Side-chain substitutions in a nanobody modelled against an SprT-like domain-containing protein

The target, an SprT-like domain-containing protein, has the sequence: MNSPVETPYGAKVAFIRSRTAWATLFGEKPAEGVYGLCDWSGDTVCVGVFRGGLQTLCHECVHAALFILDGAGVDVTESNGEPLAYLTDFLFGKGRHALWATRACRPA

The starting binder, a nanobody of 115 residues, has the sequence: EVQLVESGGGLVQTGDSLRLSCAASGSTSIPLLSAWFRQAPGKQRELVARVFLDGNTDYADFAKVRFTISRDTAKQTVYLQMSSLRPEDTAVYYCAVIVYADMYWGQGTQVTVSS

Backbone model:
Amino acid sequence: MNSPVETPYGAKVAFIRSRTAWATLFGEKPAEGVYGLCDWSGDTVCVGVFRGGLQTLCHECVHAALFILDGAGVDVTESNGEPLAYLTDFLFGKGRHALWATRACRPA
Amino acid sequence: EVQLVESGGGLVQTGDSLRLSCAASGSTSIPLLSAWFRQAPGKQRELVARVFLDGNTDYADFAKVRFTISRDTAKQTVYLQMSSLRPEDTAVYYCAVIVYADMYWGQGTQVTVSS
């Protein structure tokens, strides 16, 4: 299974591009002015980026990392914040790839 | 490119059962979500059922008793088993999936339930 990103904390992360996909997954369409969202679906943190590009992705990756570390009982202030910094960096790279840099599509 | 093809629709009588199938091609990933929608003439498209990545399912109120969504991940196929069909179930039924950050739709299959 390689659609959601695995994390070392047991949680998974999925990236969502469309408001319609988000509405189908969570039952409510994001308002037109909402740039991004972050929420749990089962054991997966879903990061939605609908507008605002990489700036929005960065913002939502901080939320996703905080959700994951809180669920794992990790104190985000420990080690000068390195768990938060590393997890955010990791998620940002994966999200950029999933949303813009490389199509996650099947060969024809 | 992910493509979805629905099949299994047709003309049936009140009380009959049908199983709709939606075969995905162009993806080996298990979808974050798979769903069936329907659109009756003159009405808005509405959710019928969905199955999440973890296997949990959810249904519209009209479908809870009579319809069952399932999937076969090895065949990349999602099903809708419809039982005790009624004329108000007449609609075009669409499958949809969330894969690779995007939502993909099938072309739809017509289900017509006569009295």

The site centres on a target helix bearing Thr20, Ala21, Thr24 and Leu25. Around it lie a strand containing Ala14 and Ile16, the following loop with Arg17 and Ser18, and the target's N-terminal residues. The starting nanobody meets this surface with all three complementarity-determining regions (CDRs) and with framework residue Phe37, which rests on target Thr24. Residues are numbered sequentially along each chain, without an antibody numbering scheme.

Every structure and outcome here is a computed prediction, with no measurement behind it. Each candidate carries a substitution in the nanobody and is compared with the parent, meaning the best design up to that point.

(1) The substitution p.Leu33Thr, in CDR1, gives a candidate far inferior to the parent by the score. Leu33 lies against Thr24 and Leu25 of the target helix, whereas the threonine candidate cannot be placed on the target with confidence. Threonine is shorter and more polar, so it probably covers this patch less well. The starting design remains the parent.

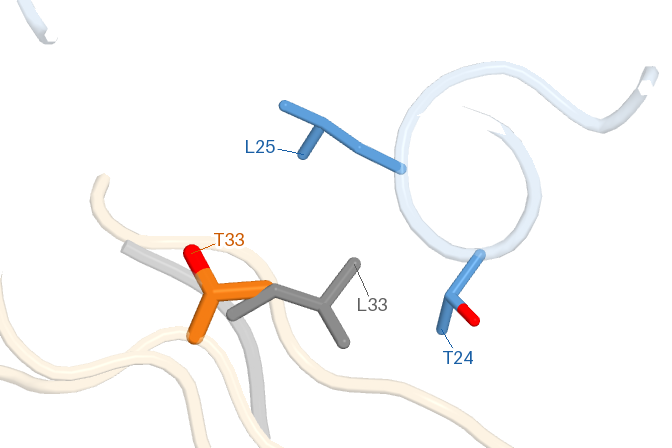
The p.Leu33Thr candidate is laid onto the parent's pose near target Thr24 and Leu25, with the old side chain in gray, the new one in orange and target residues in blue. Throughout, dashed lines are the polar contacts of just the one model drawn; the text follows the consensus of the predictions, so the two can differ.

(2) In CDR3, p.Asp102Thr is greatly inferior by the score and is discarded. The parent's aspartate forms a salt bridge with target Arg17, a pairing that neutral threonine cannot make. Losing that attraction may be why no reliable binding mode emerges.

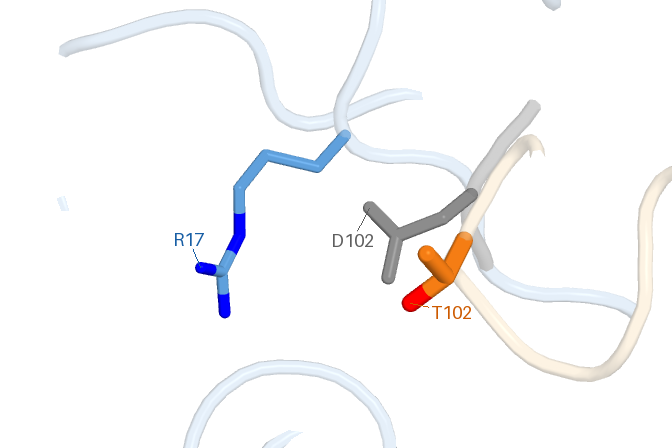
The substitution p.Asp102Thr is shown with target Arg17.

(3) At the same position, p.Asp102Tyr is inferior by the score. The tyrosine packs against target Arg17 in place of the salt bridge, while binder Ser29 gains contact with target Asn2 and a hydrogen bond to its backbone. An aromatic ring can lie along an arginine side chain, but these new contacts apparently repay only part of the loss. Asp102 stays.

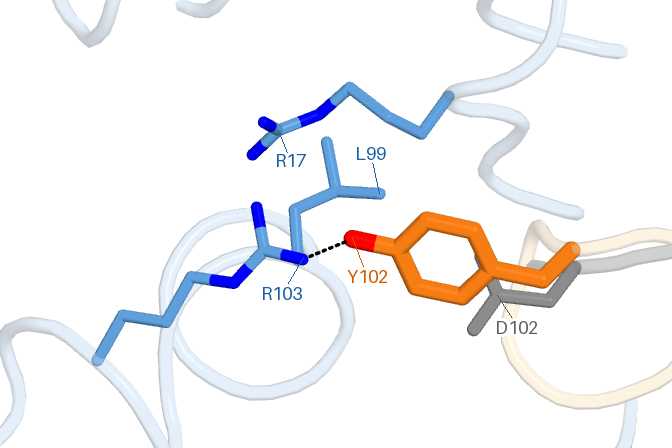
Target Arg17, Leu99 and Arg103 are drawn around p.Asp102Tyr.

(4) With p.Phe52Val, in CDR2, the candidate is inferior by the score. Phe52 sits against target Leu25, which valine only grazes. Both side chains are hydrophobic, so the difference probably lies in the reach and broad face of the ring. The parent is unchanged.

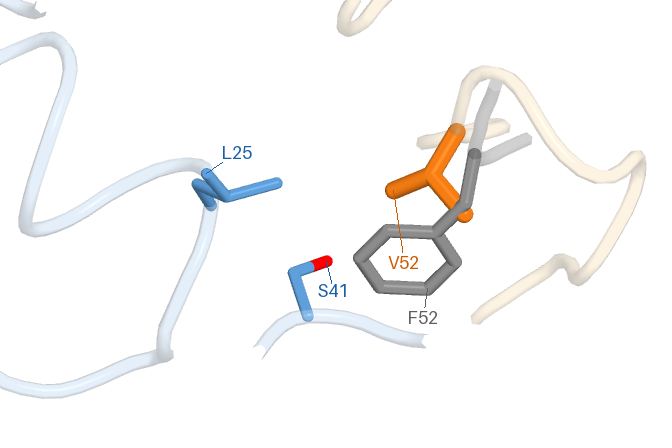
The substitution p.Phe52Val appears beside target Leu25 and Ser41.

(5) Also in CDR2, p.Arg50Gln proves far inferior by the score and is dropped. Arg50 hydrogen-bonds to the backbone of target Thr24 and Leu25, near the end of the helix, where exposed carbonyl oxygens typically welcome a positively charged donor. Glutamine is shorter and neutral, with fewer donor groups, which may explain why the candidate's position on the target is uncertain.

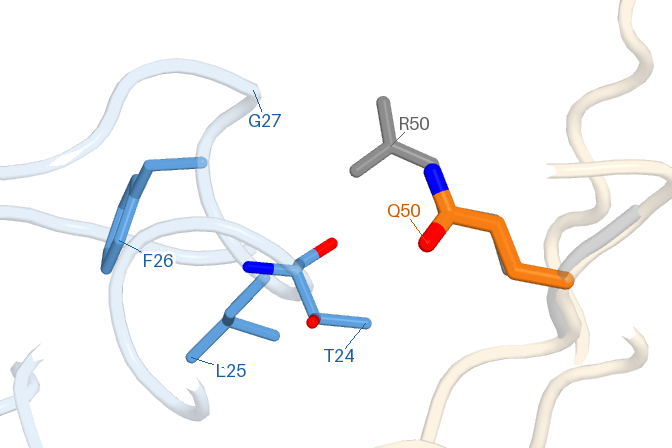
Laid onto the parent's pose, p.Arg50Gln is shown with target Thr24, Leu25, Phe26 and Gly27.

(6) The CDR3 substitution p.Ile98Phe is inferior by the score, and by a wide margin. Ile98 fits against Ala21 on the target helix, but with phenylalanine the model settles on no dependable complex. A small target residue lets the binder approach closely, and a rigid ring may be too bulky for the space left. Isoleucine is retained.

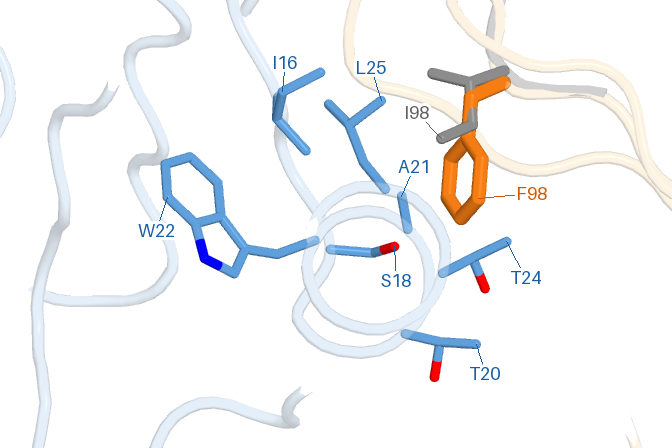
The p.Ile98Phe candidate, laid onto the parent's pose, is shown among target residues including Ile16, Ala21 and Leu25.

(7) Back in CDR2, p.Phe52Ile yields a candidate that is inferior by the score and is set aside. The parent's ring contacts target Leu25, while the isoleucine candidate has no trustworthy placement. Isoleucine is larger than valine, yet both fall short, suggesting that a branched aliphatic group is a poor replacement for a flat ring here.

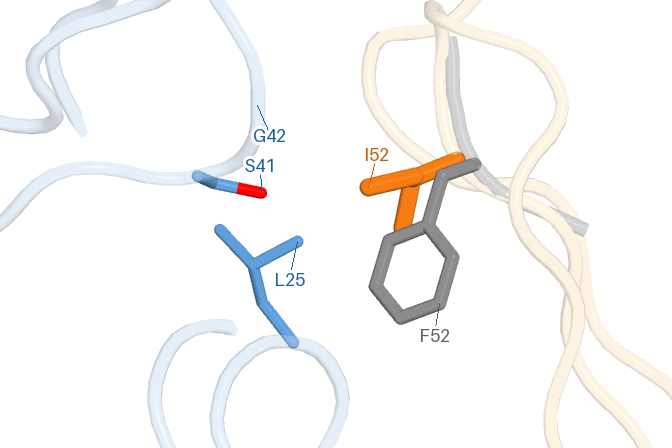
Target Leu25, Ser41 and Gly42 accompany p.Phe52Ile.

(8) By the score, p.Ala101Tyr in CDR3 is far inferior to the parent. Ala101 makes a backbone-to-backbone hydrogen bond with target Arg17, and the tyrosine candidate yields no convincing complex. Such a bond requires the main chains to come close together, which a large side chain could prevent. Alanine stays.

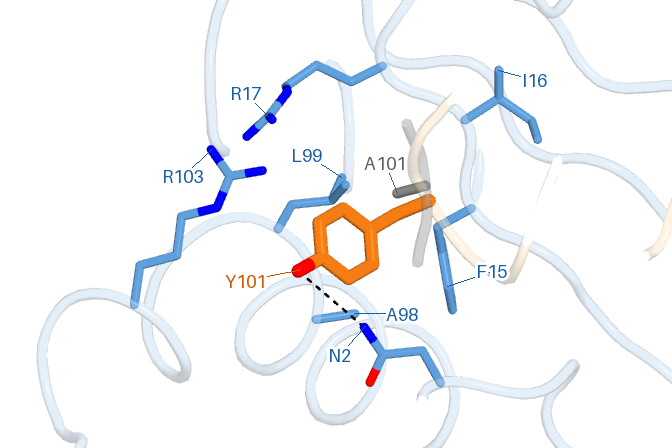
The substitution p.Ala101Tyr is shown with nearby target residues including Phe15, Ile16, Arg17 and Leu99.

(9) The candidate with p.Leu32Gln, in CDR1, is much inferior by the score and goes no further. Leu32 nestles against target Ala14 and Leu25, bridging strand and helix. Glutamine is of similar size but brings an amide to nonpolar neighbours that offer it no side-chain hydrogen bond. That mismatch is a likely reason why its binding mode is unresolved.

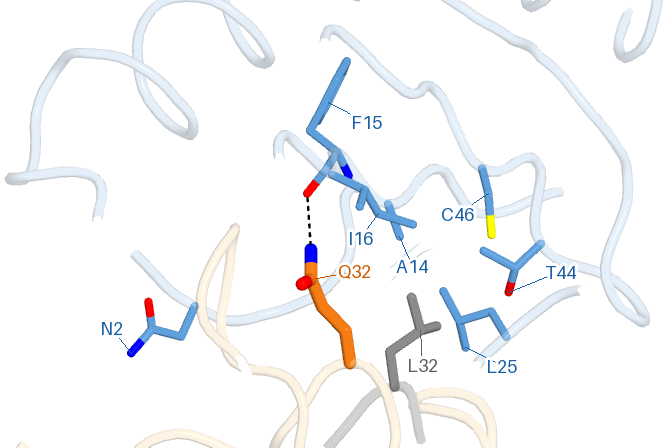
Target Ala14, Ile16, Leu25 and Cys46 are among the residues drawn around p.Leu32Gln.

(10) Next door, p.Leu33Gly is also far inferior by the score. Glycine removes the side chain that covers target Thr24 and Leu25 and loosens the backbone, and the model cannot place the candidate reliably. Together with the threonine result, this points to a need for substantial nonpolar bulk at position 33. Leucine is kept.

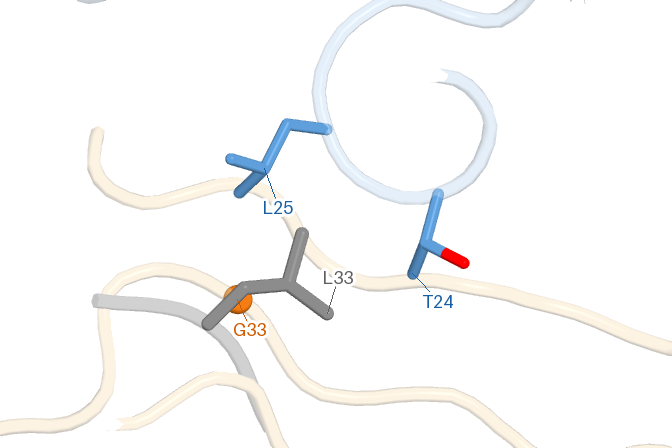
The substitution p.Leu33Gly is shown beside target Thr24 and Leu25.

(11) In CDR2, p.Asp54Asn is inferior by the score to a large degree. Asp54 only brushes target Gly42, yet exchanging its carboxylate for an amide leaves the complex poorly defined. The contacts do not explain this, although an effect on the loop's own shape is possible. The parent stands.

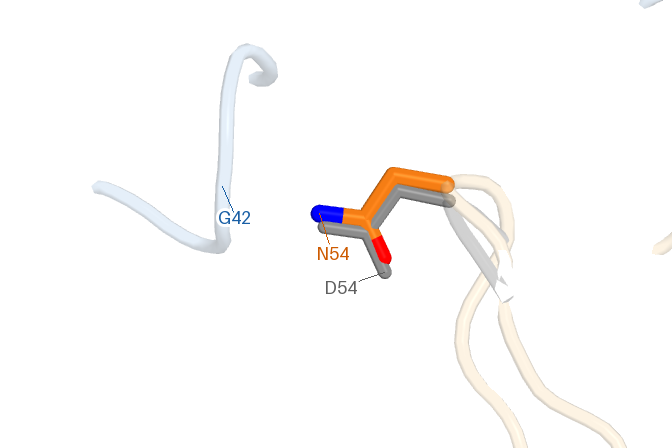
The substitution p.Asp54Asn is drawn with target Gly42.

(12) The CDR2 substitution p.Phe52Tyr is about level with the parent by the score. Tyrosine preserves the ring's contact with target Leu25 and adds a hydrogen bond to that residue's backbone, but binder Arg50 loses its own bond to the same backbone. One bond seems simply to replace another. The result supports an aromatic ring at this position, and Phe52 remains.

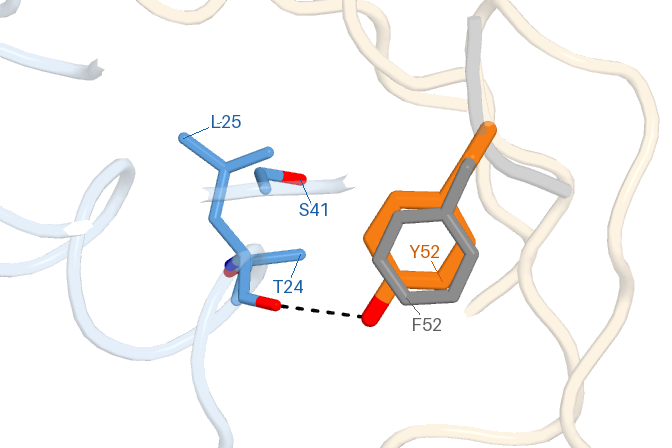
Target Thr24, Leu25 and Ser41 are shown with p.Phe52Tyr.

(13) With p.Ser27Asp, in CDR1, the candidate is comparable to the parent by the score. Ser27 has no consistent contact with the target, and aspartate makes only a glancing one with target Asn2. A charge at this fringe position probably stays in solvent and contributes little. The substitution is not adopted.

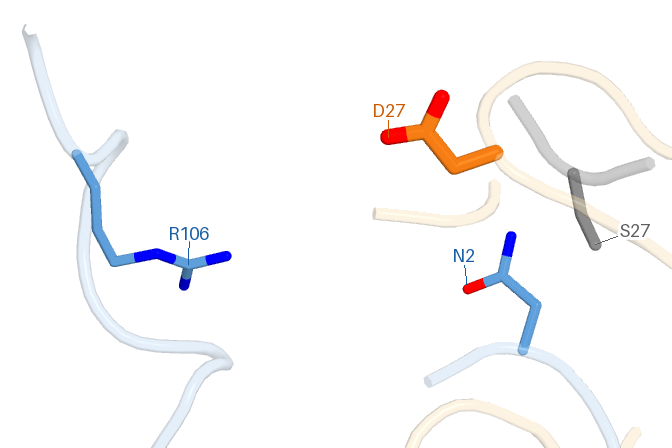
The substitution p.Ser27Asp appears with target Asn2 and Arg106.

(14) Further along CDR1, p.Ser29Ala is superior by the score and becomes the parent. Ser29 lightly touches target Asn2 and Ser3, whereas alanine lightly touches target Met1. Removing a hydroxyl may ease the approach to the target's N terminus, but such faint contacts do not establish the cause.

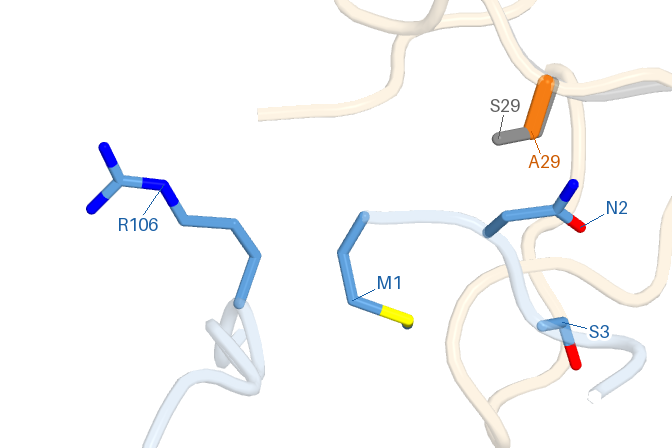
Target Met1, Asn2, Ser3 and Arg106 are drawn near p.Ser29Ala.

(15) On this parent, p.Ala101Lys in CDR3 is far inferior by the score and is discarded. Ala101 here both packs against target Arg17 and shares a backbone hydrogen bond with it, while the lysine candidate lacks a credible placement. Repulsion between lysine and arginine may contribute, but neutral tyrosine also fares badly, so crowding is the simpler inference for both.

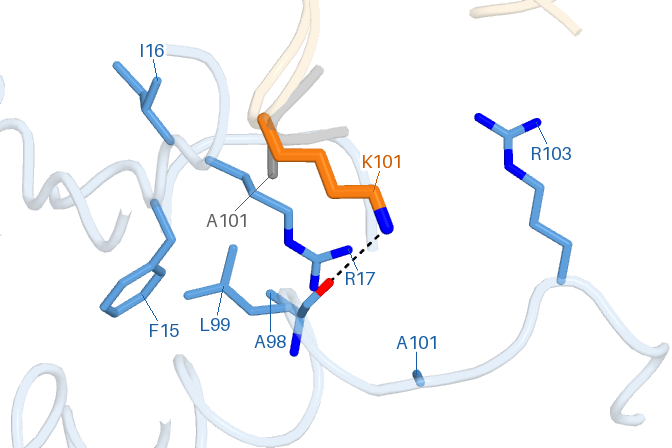
The substitution p.Ala101Lys is shown among target residues including Phe15, Arg17, Leu99 and Arg103.

(16) The CDR3 substitution p.Tyr100Glu is superior by the score and is carried forward alongside Ala29. Tyr100 rests on target Met1, whereas glutamate lies against target Asn2 and uses its backbone to hydrogen-bond with target Arg17. Other contacts shift too. Binder Leu32 reaches target Ile16, Ala101 stops packing against target Arg17, and Asp102 exchanges its salt bridge for a hydrogen bond to target Ser18. The gain may come from this resettling as a whole, and it shows that the salt bridge is dispensable in this setting.

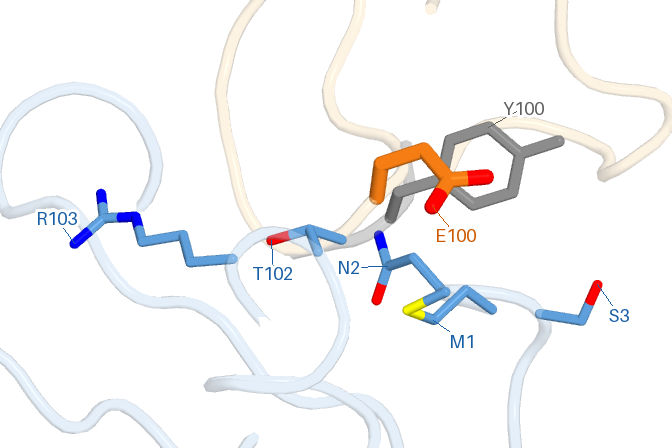
Target Met1, Asn2, Ser3, Thr102 and Arg103 are shown around p.Tyr100Glu.

(17) Also in CDR3, p.Met103Leu gives a candidate superior by the score, which replaces the parent. Both side chains lie against target Thr20, Ala21 and Thr24, so a change of partners does not account for the gain. Leucine is branched and less flexible than methionine, and it may fit this helix face more snugly or lose less freedom on binding.

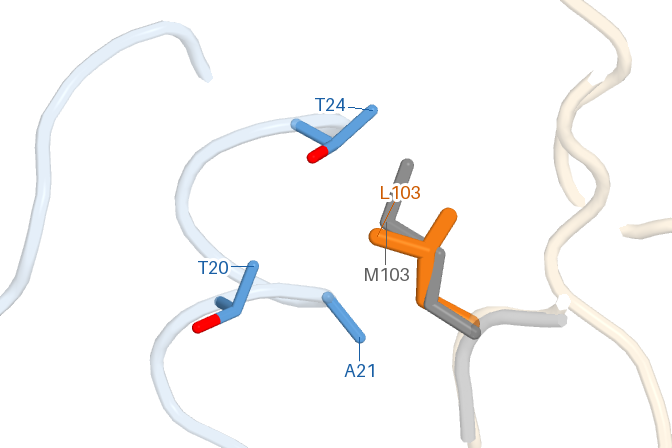
The substitution p.Met103Leu is shown with target Thr20, Ala21 and Thr24.

The best design overall is p.Ser29Ala/p.Tyr100Glu/p.Met103Leu. It is far superior to the starting nanobody by the score, and its interface is predicted with confidence. Its sequence is: EVQLVESGGGLVQTGDSLRLSCAASGSTAIPLLSAWFRQAPGKQRELVARVFLDGNTDYADFAKVRFTISRDTAKQTVYLQMSSLRPEDTAVYYCAVIVEADLYWGQGTQVTVSS

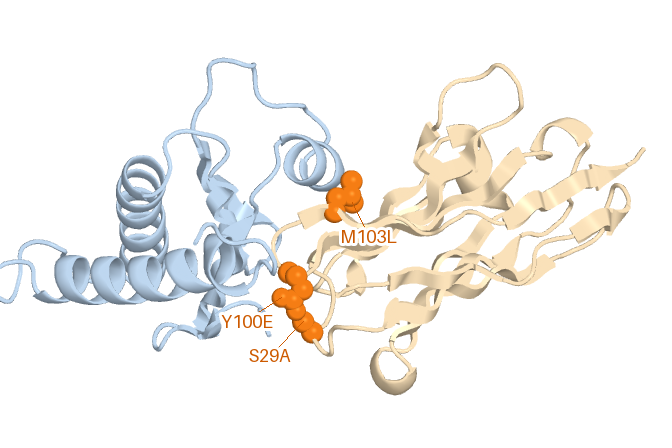
The whole final complex is shown with the target in pale blue, the binder in pale orange and the side chains that differ from the start as orange spheres.

The predictions favor a binder that covers the target helix with closely fitted hydrophobic side chains. In the final model, binder Leu32 spans target Ala14, Ile16, Leu25 and Cys46, while Leu33 covers Thr24 and Leu25. Binder Ile98 meets target Ala21 and Leu25, and Leu103 lies along Thr20, Ala21 and Thr24. Position 52 does best with an aromatic ring against target Leu25. Binder Phe37 and Leu53 add contacts with target Thr24 and Pro4, respectively, but neither is tested by substitution.

Around this core, the predictions favor well-placed hydrogen bonds. Binder Arg50 engages the target backbone at Thr24 and Leu25, and a small Ala101 pairs with the backbone of target Arg17. In the final model, binder Glu100 bonds to target Asn2 and Arg17, and Asp102 to target Ser18. At the rim, alanine is preferred to serine at binder position 29.

The changes to avoid, on these predictions, are a polar residue at binder position 32, a small or polar one at 33, branched aliphatic residues at 52, and added bulk at 98 or 101. Arg50, Asp54 and Asp102 each outperform the neutral replacements tried, even though Asp54 makes hardly any contact with the target.